Fitting a nanobody to a Streptomyces DUF6415 protein

How do you bind a surface that mixes negative charge with small nonpolar patches? Carboxylates are costly to pull out of water without a partner, while nonpolar groups need a close fit. That is the problem posed by this site on a DUF6415 family natural product biosynthesis protein from an unclassified Streptomyces. Every structure and every effect on binding described here comes from computation, not experiment.

The target sequence is: MSSTRADLNTGTALVTKVLVPYNQKPGEGEIAGLVDALLSHGEFLLADVAQVPEAAAALDDWHTLATGGPEDNPMGNWNYARGLARTIRTLHRVLVSRTGDRLAFVSRPGLPPLAPERAAGHPL

The starting nanobody is: DVQLQASGGGSVQAGGSLRLSCVASQNISRFSSLGWYRQVPGSQRERVALIYGRRIFYAGSVEGRFTISRDNAKNSIYLQMNNLKPEDSAVYYCRAKDDDEYWGQGTQVTVSS

Structure prediction before any mutation:
Amino acid sequence: MSSTRADLNTGTALVTKVLVPYNQKPGEGEIAGLVDALLSHGEFLLADVAQVPEAAAALDDWHTLATGGPEDNPMGNWNYARGLARTIRTLHRVLVSRTGDRLAFVSRPGLPPLAPERAAGHPL
Amino acid sequence: DVQLQASGGGSVQAGGSLRLSCVASQNISRFSSLGWYRQVPGSQRERVALIYGRRIFYAGSVEGRFTISRDNAKNSIYLQMNNLKPEDSAVYYCRAKDDDEYWGQGTQVTVSS
Repeated sequence: MSSTRADLNTGTALVTKVLVPYNQKPGEGEIAGLVDALLSHGEFLLADVAQVPEAAAALDDWHTLATGGPEDNPMGNWNYARGLARTIRTLHRVLVSRTGDRLAFVSRPGLPPLAPERAAGHPL
Repeated sequence: DVQLQASGGGSVQAGGSLRLSCVASQNISRFSSLGWYRQVPGSQRERVALIYGRRIFYAGSVEGRFTISRDNAKNSIYLQMNNLKPEDSAVYYCRAKDDDEYWGQGTQVTVSS
């Protein structure tokens, strides 16, 4: 299955659920479910990011996490879920930035083009 | 309150195969983590295979040679070990974890050159 922009919104909601303060850590069964969802989402992103140079470092991080699994310590499972979520967030930023860069070239009659915002992940 | 009984170890020549079994005294579907670890005297235990939820992970040194599986009806976890190497020689322990962790007693695997 290929990724879509609706799938990016779904993945953003998942990331937001995971990247919460540490004192909001869910139970171990829920963490296992979140890890499964995060891995599935990252797998669907791979086709979209495989040849994007800006994603190369995050893809390397993704492959390390996806093959290594959670560490065996009291916070290992939660830290793993959060690592997956952070990496997905980076991949999302790259995809949004690339899409926004393409859209930023489109002039509107009578209005200036929208300026991309580089540091905050805005192109737009 | 959970007992894990490991078995299936033994001595084999390099290139051989063994199948480890681990039988639990309770329903293994309750655990989010089921795994096999190994330990050589003087070293820390290392995880070689993990079932985590619906996902499976292997140590790089055993990828493609070892297969972890489970049989919920028999309350059992397995490790199929193919193309064994002398560096696979260790005591192998099964582990089951939910909020608490439980370990099997270990089973010795010895691989000769």

Numbering runs sequentially along each chain, not by an antibody scheme. The target offers a helical face bearing Glu28, Asp36 and Glu43, and a loop bearing Pro70 and Asp72. Each design makes its swaps in the binder's parent sequence, meaning the best one so far.

If we make Lys97Arg in CDR3, do we lose affinity? Yes, predicted affinity falls sharply. Lys97 only brushes the target's Glu28, yet with arginine the model cannot place the binder reliably. The positive charge is retained, and so faint a contact does not explain the loss.

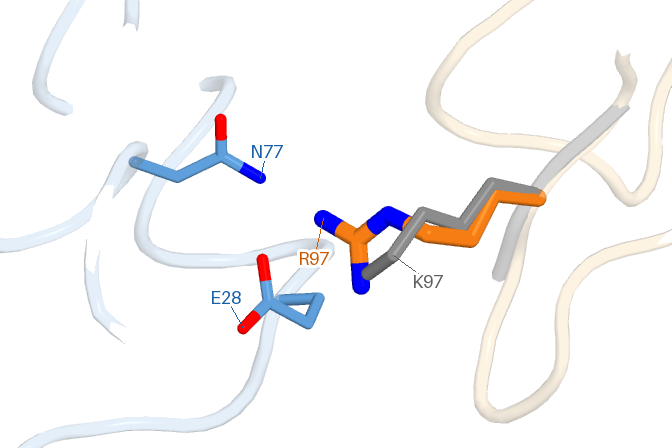
Lys97Arg is overlaid on the parent's pose near target Glu28 and Asn77, with the old side chain gray, the new one orange and the target blue. Throughout, dashed lines are the polar contacts of just the one model drawn; the discussion ignores those that don't recur across predictions.

Is Tyr58Ile in CDR2, together with Lys97Arg, beneficial, detrimental or neutral? Strongly detrimental to predicted binding. Tyr58 grazes the target's Thr67 in the parent, and this design has no dependable pose. Since Lys97Arg does as much alone, we learn little about the isoleucine.

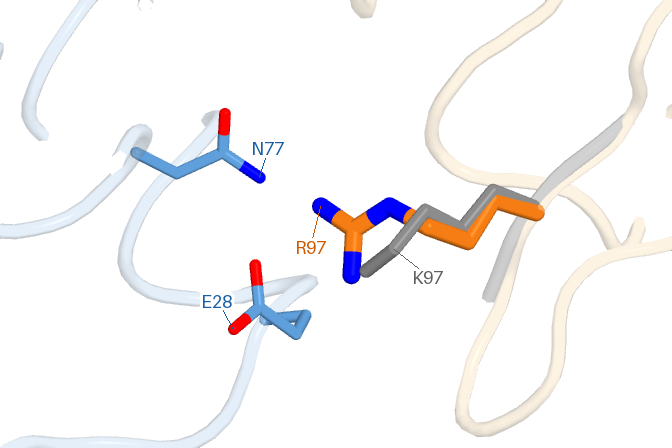
Lys97Arg from this pair is overlaid on the parent's pose beside target Glu28 and Asn77.

Would Lys97Ala strengthen how the binder grips the target? No, the predicted grip is far weaker. The light touch on the target's Glu28 again gives way to an uncertain pose. With both a larger and a smaller residue faring badly, we might infer that lysine helps shape CDR3, though the contacts cannot show this.

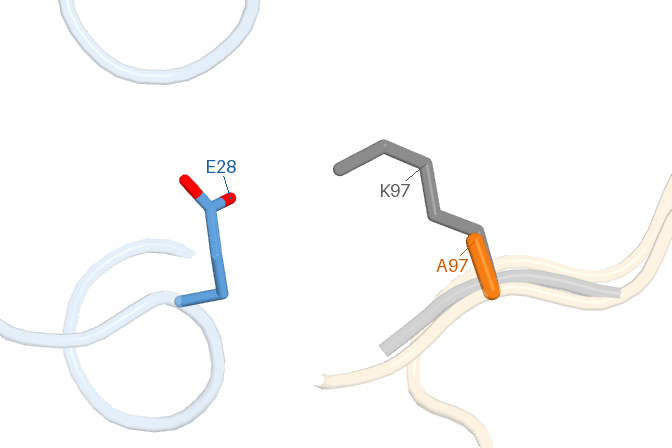
Lys97Ala is overlaid on the parent's pose near target Glu28.

What's the binding verdict on Arg54Lys with Phe57Tyr, both in CDR2? Unfavorable: much weaker predicted binding. In the parent, Arg54 forms a salt bridge with the target's Asp36, and Phe57 lies against its Gly69, Pro70 and Tyr80. The new design finds no convincing placement. An added hydroxyl could crowd that snug patch, but we cannot separate the swaps.

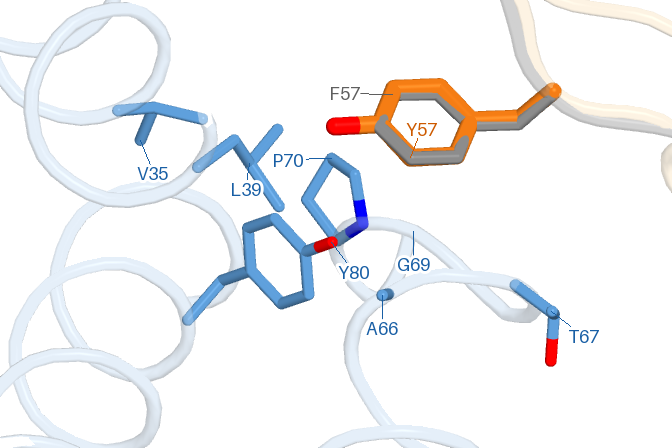
Phe57Tyr is overlaid on the parent's pose among target residues including Gly69, Pro70 and Tyr80.

What does Leu50Val, in CDR2, do to affinity for the target? It reduces it, by prediction. Leucine rests on the ring of the target's Pro70, whereas valine makes no lasting contact. Valine is just as nonpolar in character but a carbon shorter, so it probably lacks the reach.

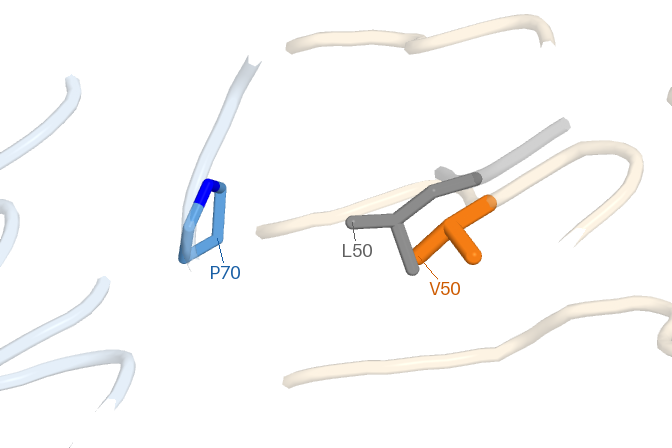
Leu50Val is shown beside target Pro70.

Does Asp99Gln, in CDR3, strengthen how the binder holds onto the target? Yes, predicted binding is much stronger. Asp99 sits at the fringe of the target's Glu28, and glutamine has no persistent contact at all. The likely benefit is the removal of a negative charge facing an acidic surface. This design becomes the parent sequence.

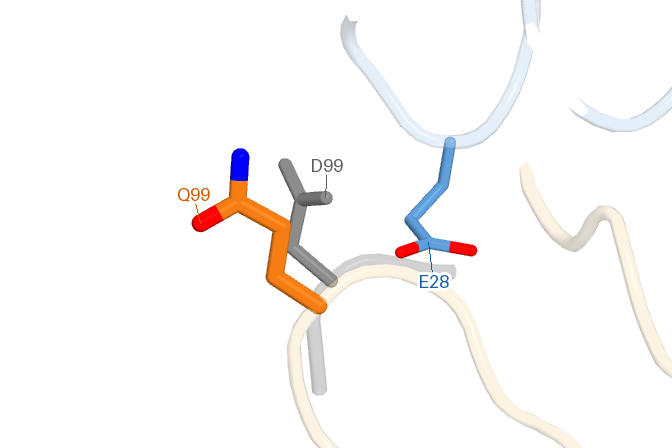
Asp99Gln is shown near target Glu28.

If we make Arg54His and Arg55Phe in CDR2, do we lose affinity? Yes, predicted affinity drops steeply. Both arginines pair with the target's Asp36. Arg55 also bridges to its Glu43, hydrogen-bonds to Ser40 and the Asp36 backbone, and leans on Leu39. With the rings in their place, no trustworthy pose emerges. Phenylalanine is uncharged and histidine mostly so, which plausibly leaves these acids without partners.

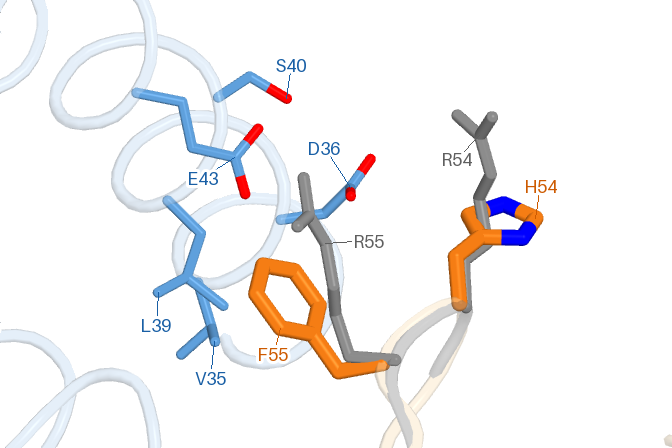
Arg54His and Arg55Phe are overlaid on the parent's pose near target Asp36, Leu39, Ser40 and Glu43.

Is Arg55Tyr by itself beneficial, detrimental or neutral? Strongly detrimental, the model predicts. Tyrosine still lies against the target's Asp36, Leu39 and Glu43, but arginine's salt bridges and hydrogen bonds are gone. Covering the same residues seems to be no substitute for matching their charge.

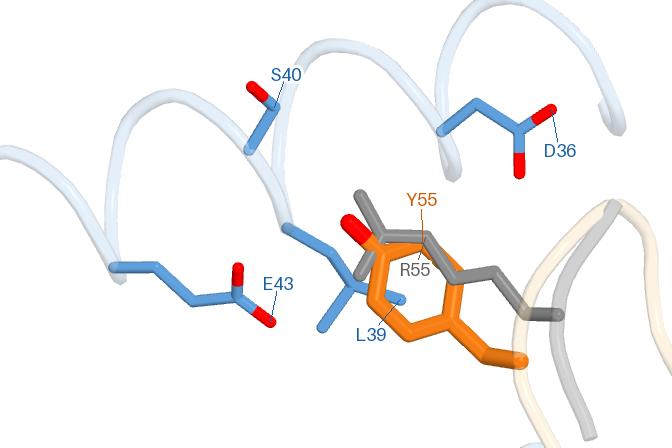
Arg55Tyr is shown with target Asp36, Leu39, Ser40 and Glu43.

Would Arg54Asp, with Arg95Gly in CDR3, strengthen the grip? No, it is predicted to weaken it. Asp54 puts a negative charge beside the target's Asp36, where there was a salt bridge. Gly95 gives up arginine's bridge to the target's Asp72, and the binder's framework Tyr37 loses hold of that aspartate too. The binder's Lys97 now pairs with Asp72 and its Phe57 reaches the target's Gly68, apparently without making up the difference. Either swap could be responsible.

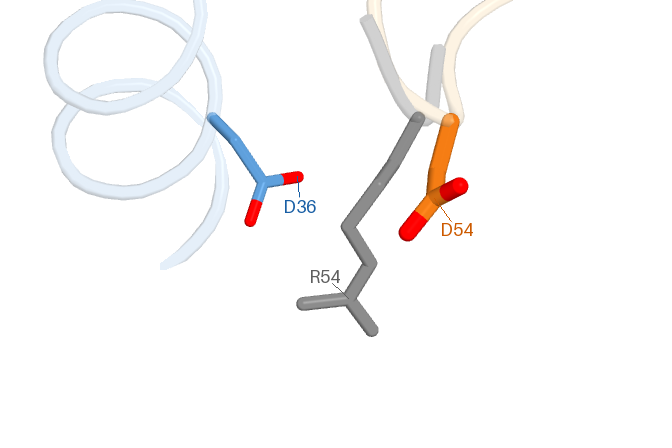
Arg54Asp is shown beside target Asp36.

What's the verdict on Tyr52Phe in CDR2 with Asp98Asn in CDR3? Favorable: stronger predicted binding. Phe52 gives up tyrosine's hydrogen bond to the backbone of the target's Ala32 and its contact with Pro70, but stays against Ala32, Val35 and Asn77 and adds Ile31. Asn98 skims the target's Glu28, as aspartate did, and now Gly29 too. The binder's framework Arg47 loses a salt bridge to the target's Asp72. Shedding another negative charge may help, as may the nonpolar fit, but neither swap is isolated. Both pass into the parent sequence.

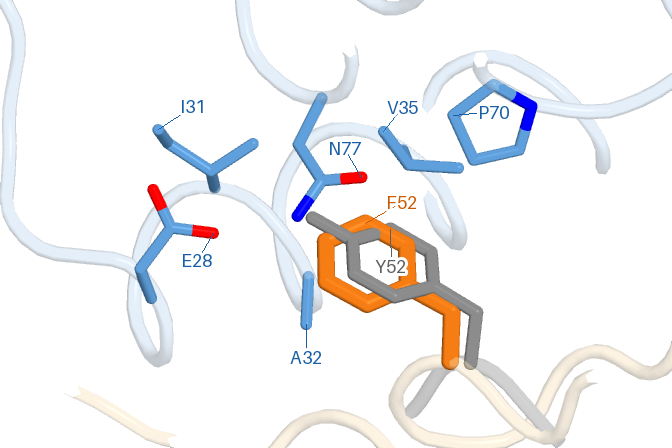
Tyr52Phe is shown among target residues including Ile31, Ala32, Val35 and Asn77.

What does Phe52Leu do to affinity? It leaves predicted affinity about the same. Leucine lets go of the target's Ile31 but keeps Ala32, Val35 and Asn77, while the binder's Arg47 regains its bridge to the target's Asp72. A ring seems optional here. With nothing gained overall, the parent keeps Phe52.

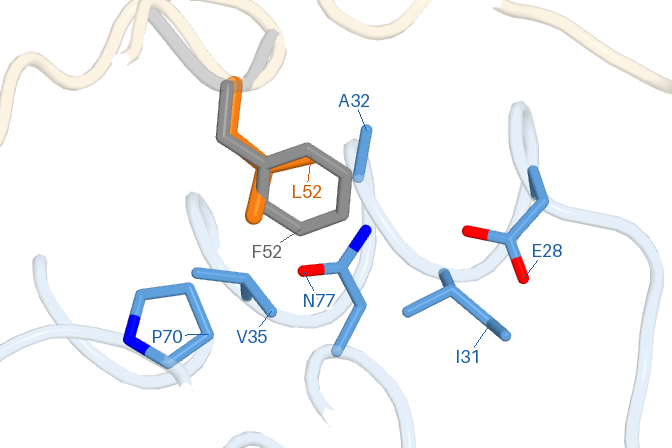
Phe52Leu is shown among target residues including Ile31, Ala32, Val35 and Asn77.

Does Phe57Leu strengthen the binder's hold? No, predicted binding gets far weaker. Phenylalanine spans the target's Gly69, Pro70 and Tyr80, and with leucine the binder has no reliable position. A flat ring suits exposed glycine backbone and a proline ring, and a branched chain probably cannot reproduce that fit.

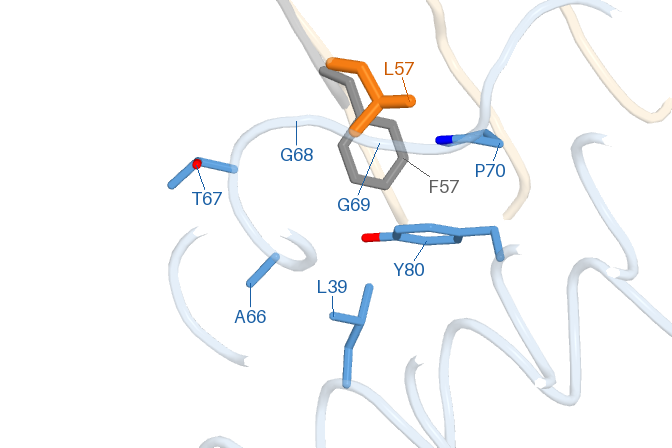
Phe57Leu is overlaid on the parent's pose among target residues including Gly69, Pro70 and Tyr80.

If we make Arg55Lys and Asn98Leu, do we lose affinity? Yes, predicted affinity falls. Lys55 still touches the target's Asp36 and Leu39 but forms none of arginine's salt bridges or hydrogen bonds. Leu98 settles more firmly on the target's Glu28 than asparagine did, and the binder's Phe52 picks up the target's Pro70. The lost polar network is the likelier cause, suggesting that arginine's forked head matters beyond its charge, though the swaps come together.

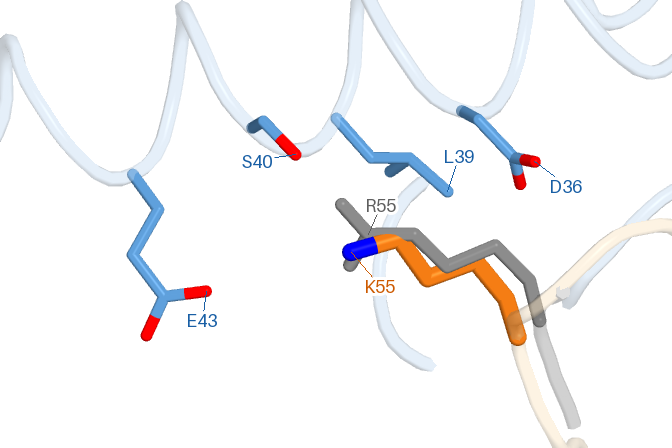
Arg55Lys is shown with target Asp36, Leu39, Ser40 and Glu43.

Is Ser32Asn in CDR1, with Phe52Tyr, beneficial, detrimental or neutral? Neutral for predicted binding. Ser32 rests against the target's Glu28, and asparagine shifts to its Ala32. Tyr52 trades the target's Ile31 for Pro70 and restores the hydrogen bond to the Ala32 backbone. The binder's Arg47 adds links to the target's Gly68 backbone and Asp72. These extra polar contacts bring no net advantage, and the parent stands. The result hints that Asp98Asn drove the earlier gain, although Ser32Asn clouds the comparison.

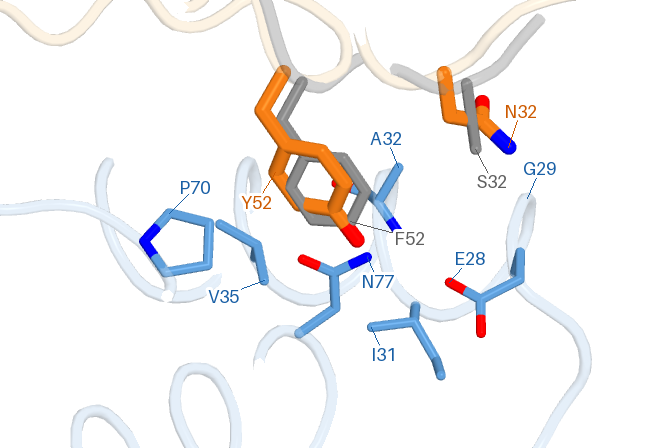
Phe52Tyr and Ser32Asn are shown near target residues including Glu28, Ala32, Val35 and Pro70.

Would Ser32Gly with Leu50Phe strengthen the grip? No, the predicted grip weakens. Glycine loses serine's contact with the target's Glu28. Phe50 meets the target's Pro70 as leucine did, but the binder's Tyr37 no longer nestles against the target's Asp72. The bulkier ring may disturb its neighbors, or glycine may loosen CDR1; this design cannot tell us which.

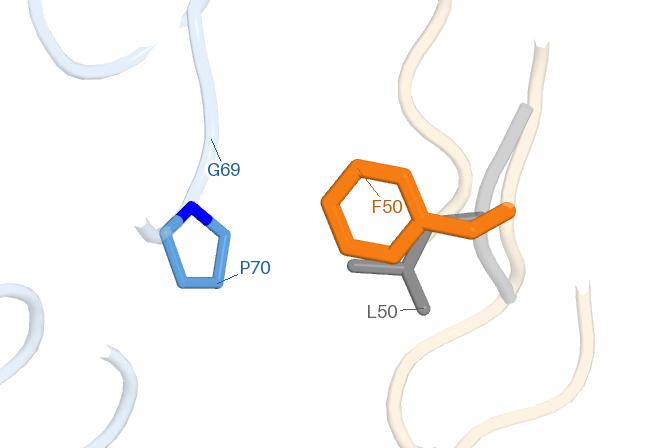
Leu50Phe is shown beside target Gly69 and Pro70.

What's the binding verdict on Arg54Met? Indifferent: no real change is predicted. Arginine's salt bridge to the target's Asp36 shrinks to a glancing contact. That bridge appears dispensable, perhaps because the binder's Arg55 already serves the same aspartate. This also points suspicion at the accompanying swaps in the earlier designs that changed Arg54, without clearing lysine, histidine or aspartate there. The parent keeps Arg54.

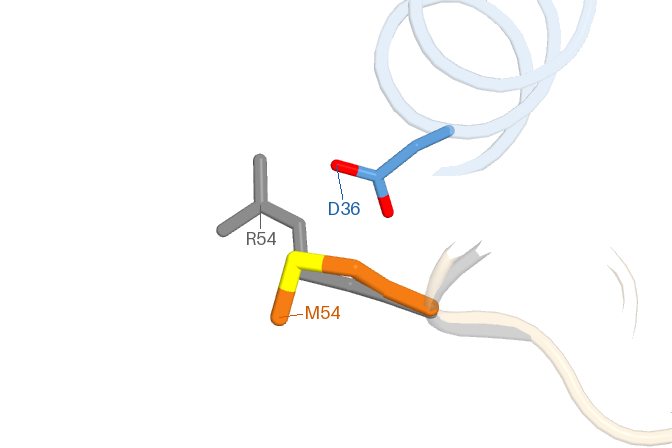
Arg54Met is shown beside target Asp36.

The best design overall carries Tyr52Phe, Asp98Asn and Asp99Gln. It is predicted to bind far better than the starting nanobody, with a confidently modelled interface.

Its sequence is: DVQLQASGGGSVQAGGSLRLSCVASQNISRFSSLGWYRQVPGSQRERVALIFGRRIFYAGSVEGRFTISRDNAKNSIYLQMNNLKPEDSAVYYCRAKNQDEYWGQGTQVTVSS

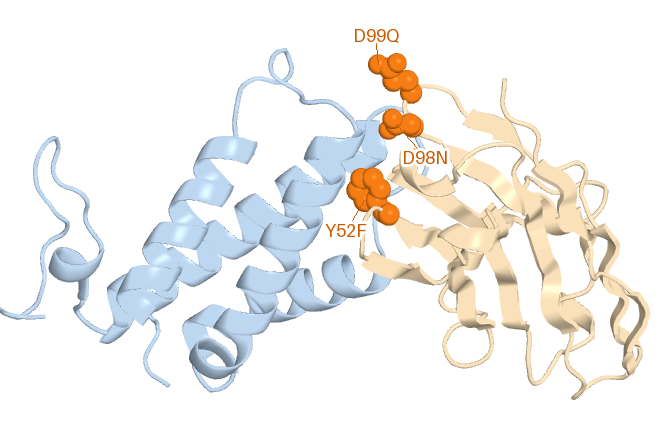
The final complex has the target in pale blue, the binder in pale orange and the side chains that differ from the start as orange spheres.

So what does this target want from a binder? The predictions favor arginine at binder position 55, engaging the target's Asp36, Ser40 and Glu43, and phenylalanine at 57, lying across its Gly69, Pro70 and Tyr80. They favor leucine at 50 to reach the target's Pro70, and lysine at 97 for reasons the contacts leave open. The binder's Tyr37 and Arg95 hold the target's Asp72, and its Arg47 binds the loop backbone, though none is tested alone.

There is more freedom at binder position 52, where phenylalanine, leucine and apparently tyrosine all cover the patch around the target's Ala32 and Val35, and at 54, where methionine can replace arginine. Near the target's Glu28, the predictions favor neutral amides over aspartates, clearly at binder position 99 and probably at 98. They argue against bringing negative charge toward this acidic face, shortening Leu50, or replacing Arg55, Phe57 or Lys97, even with residues that look chemically similar.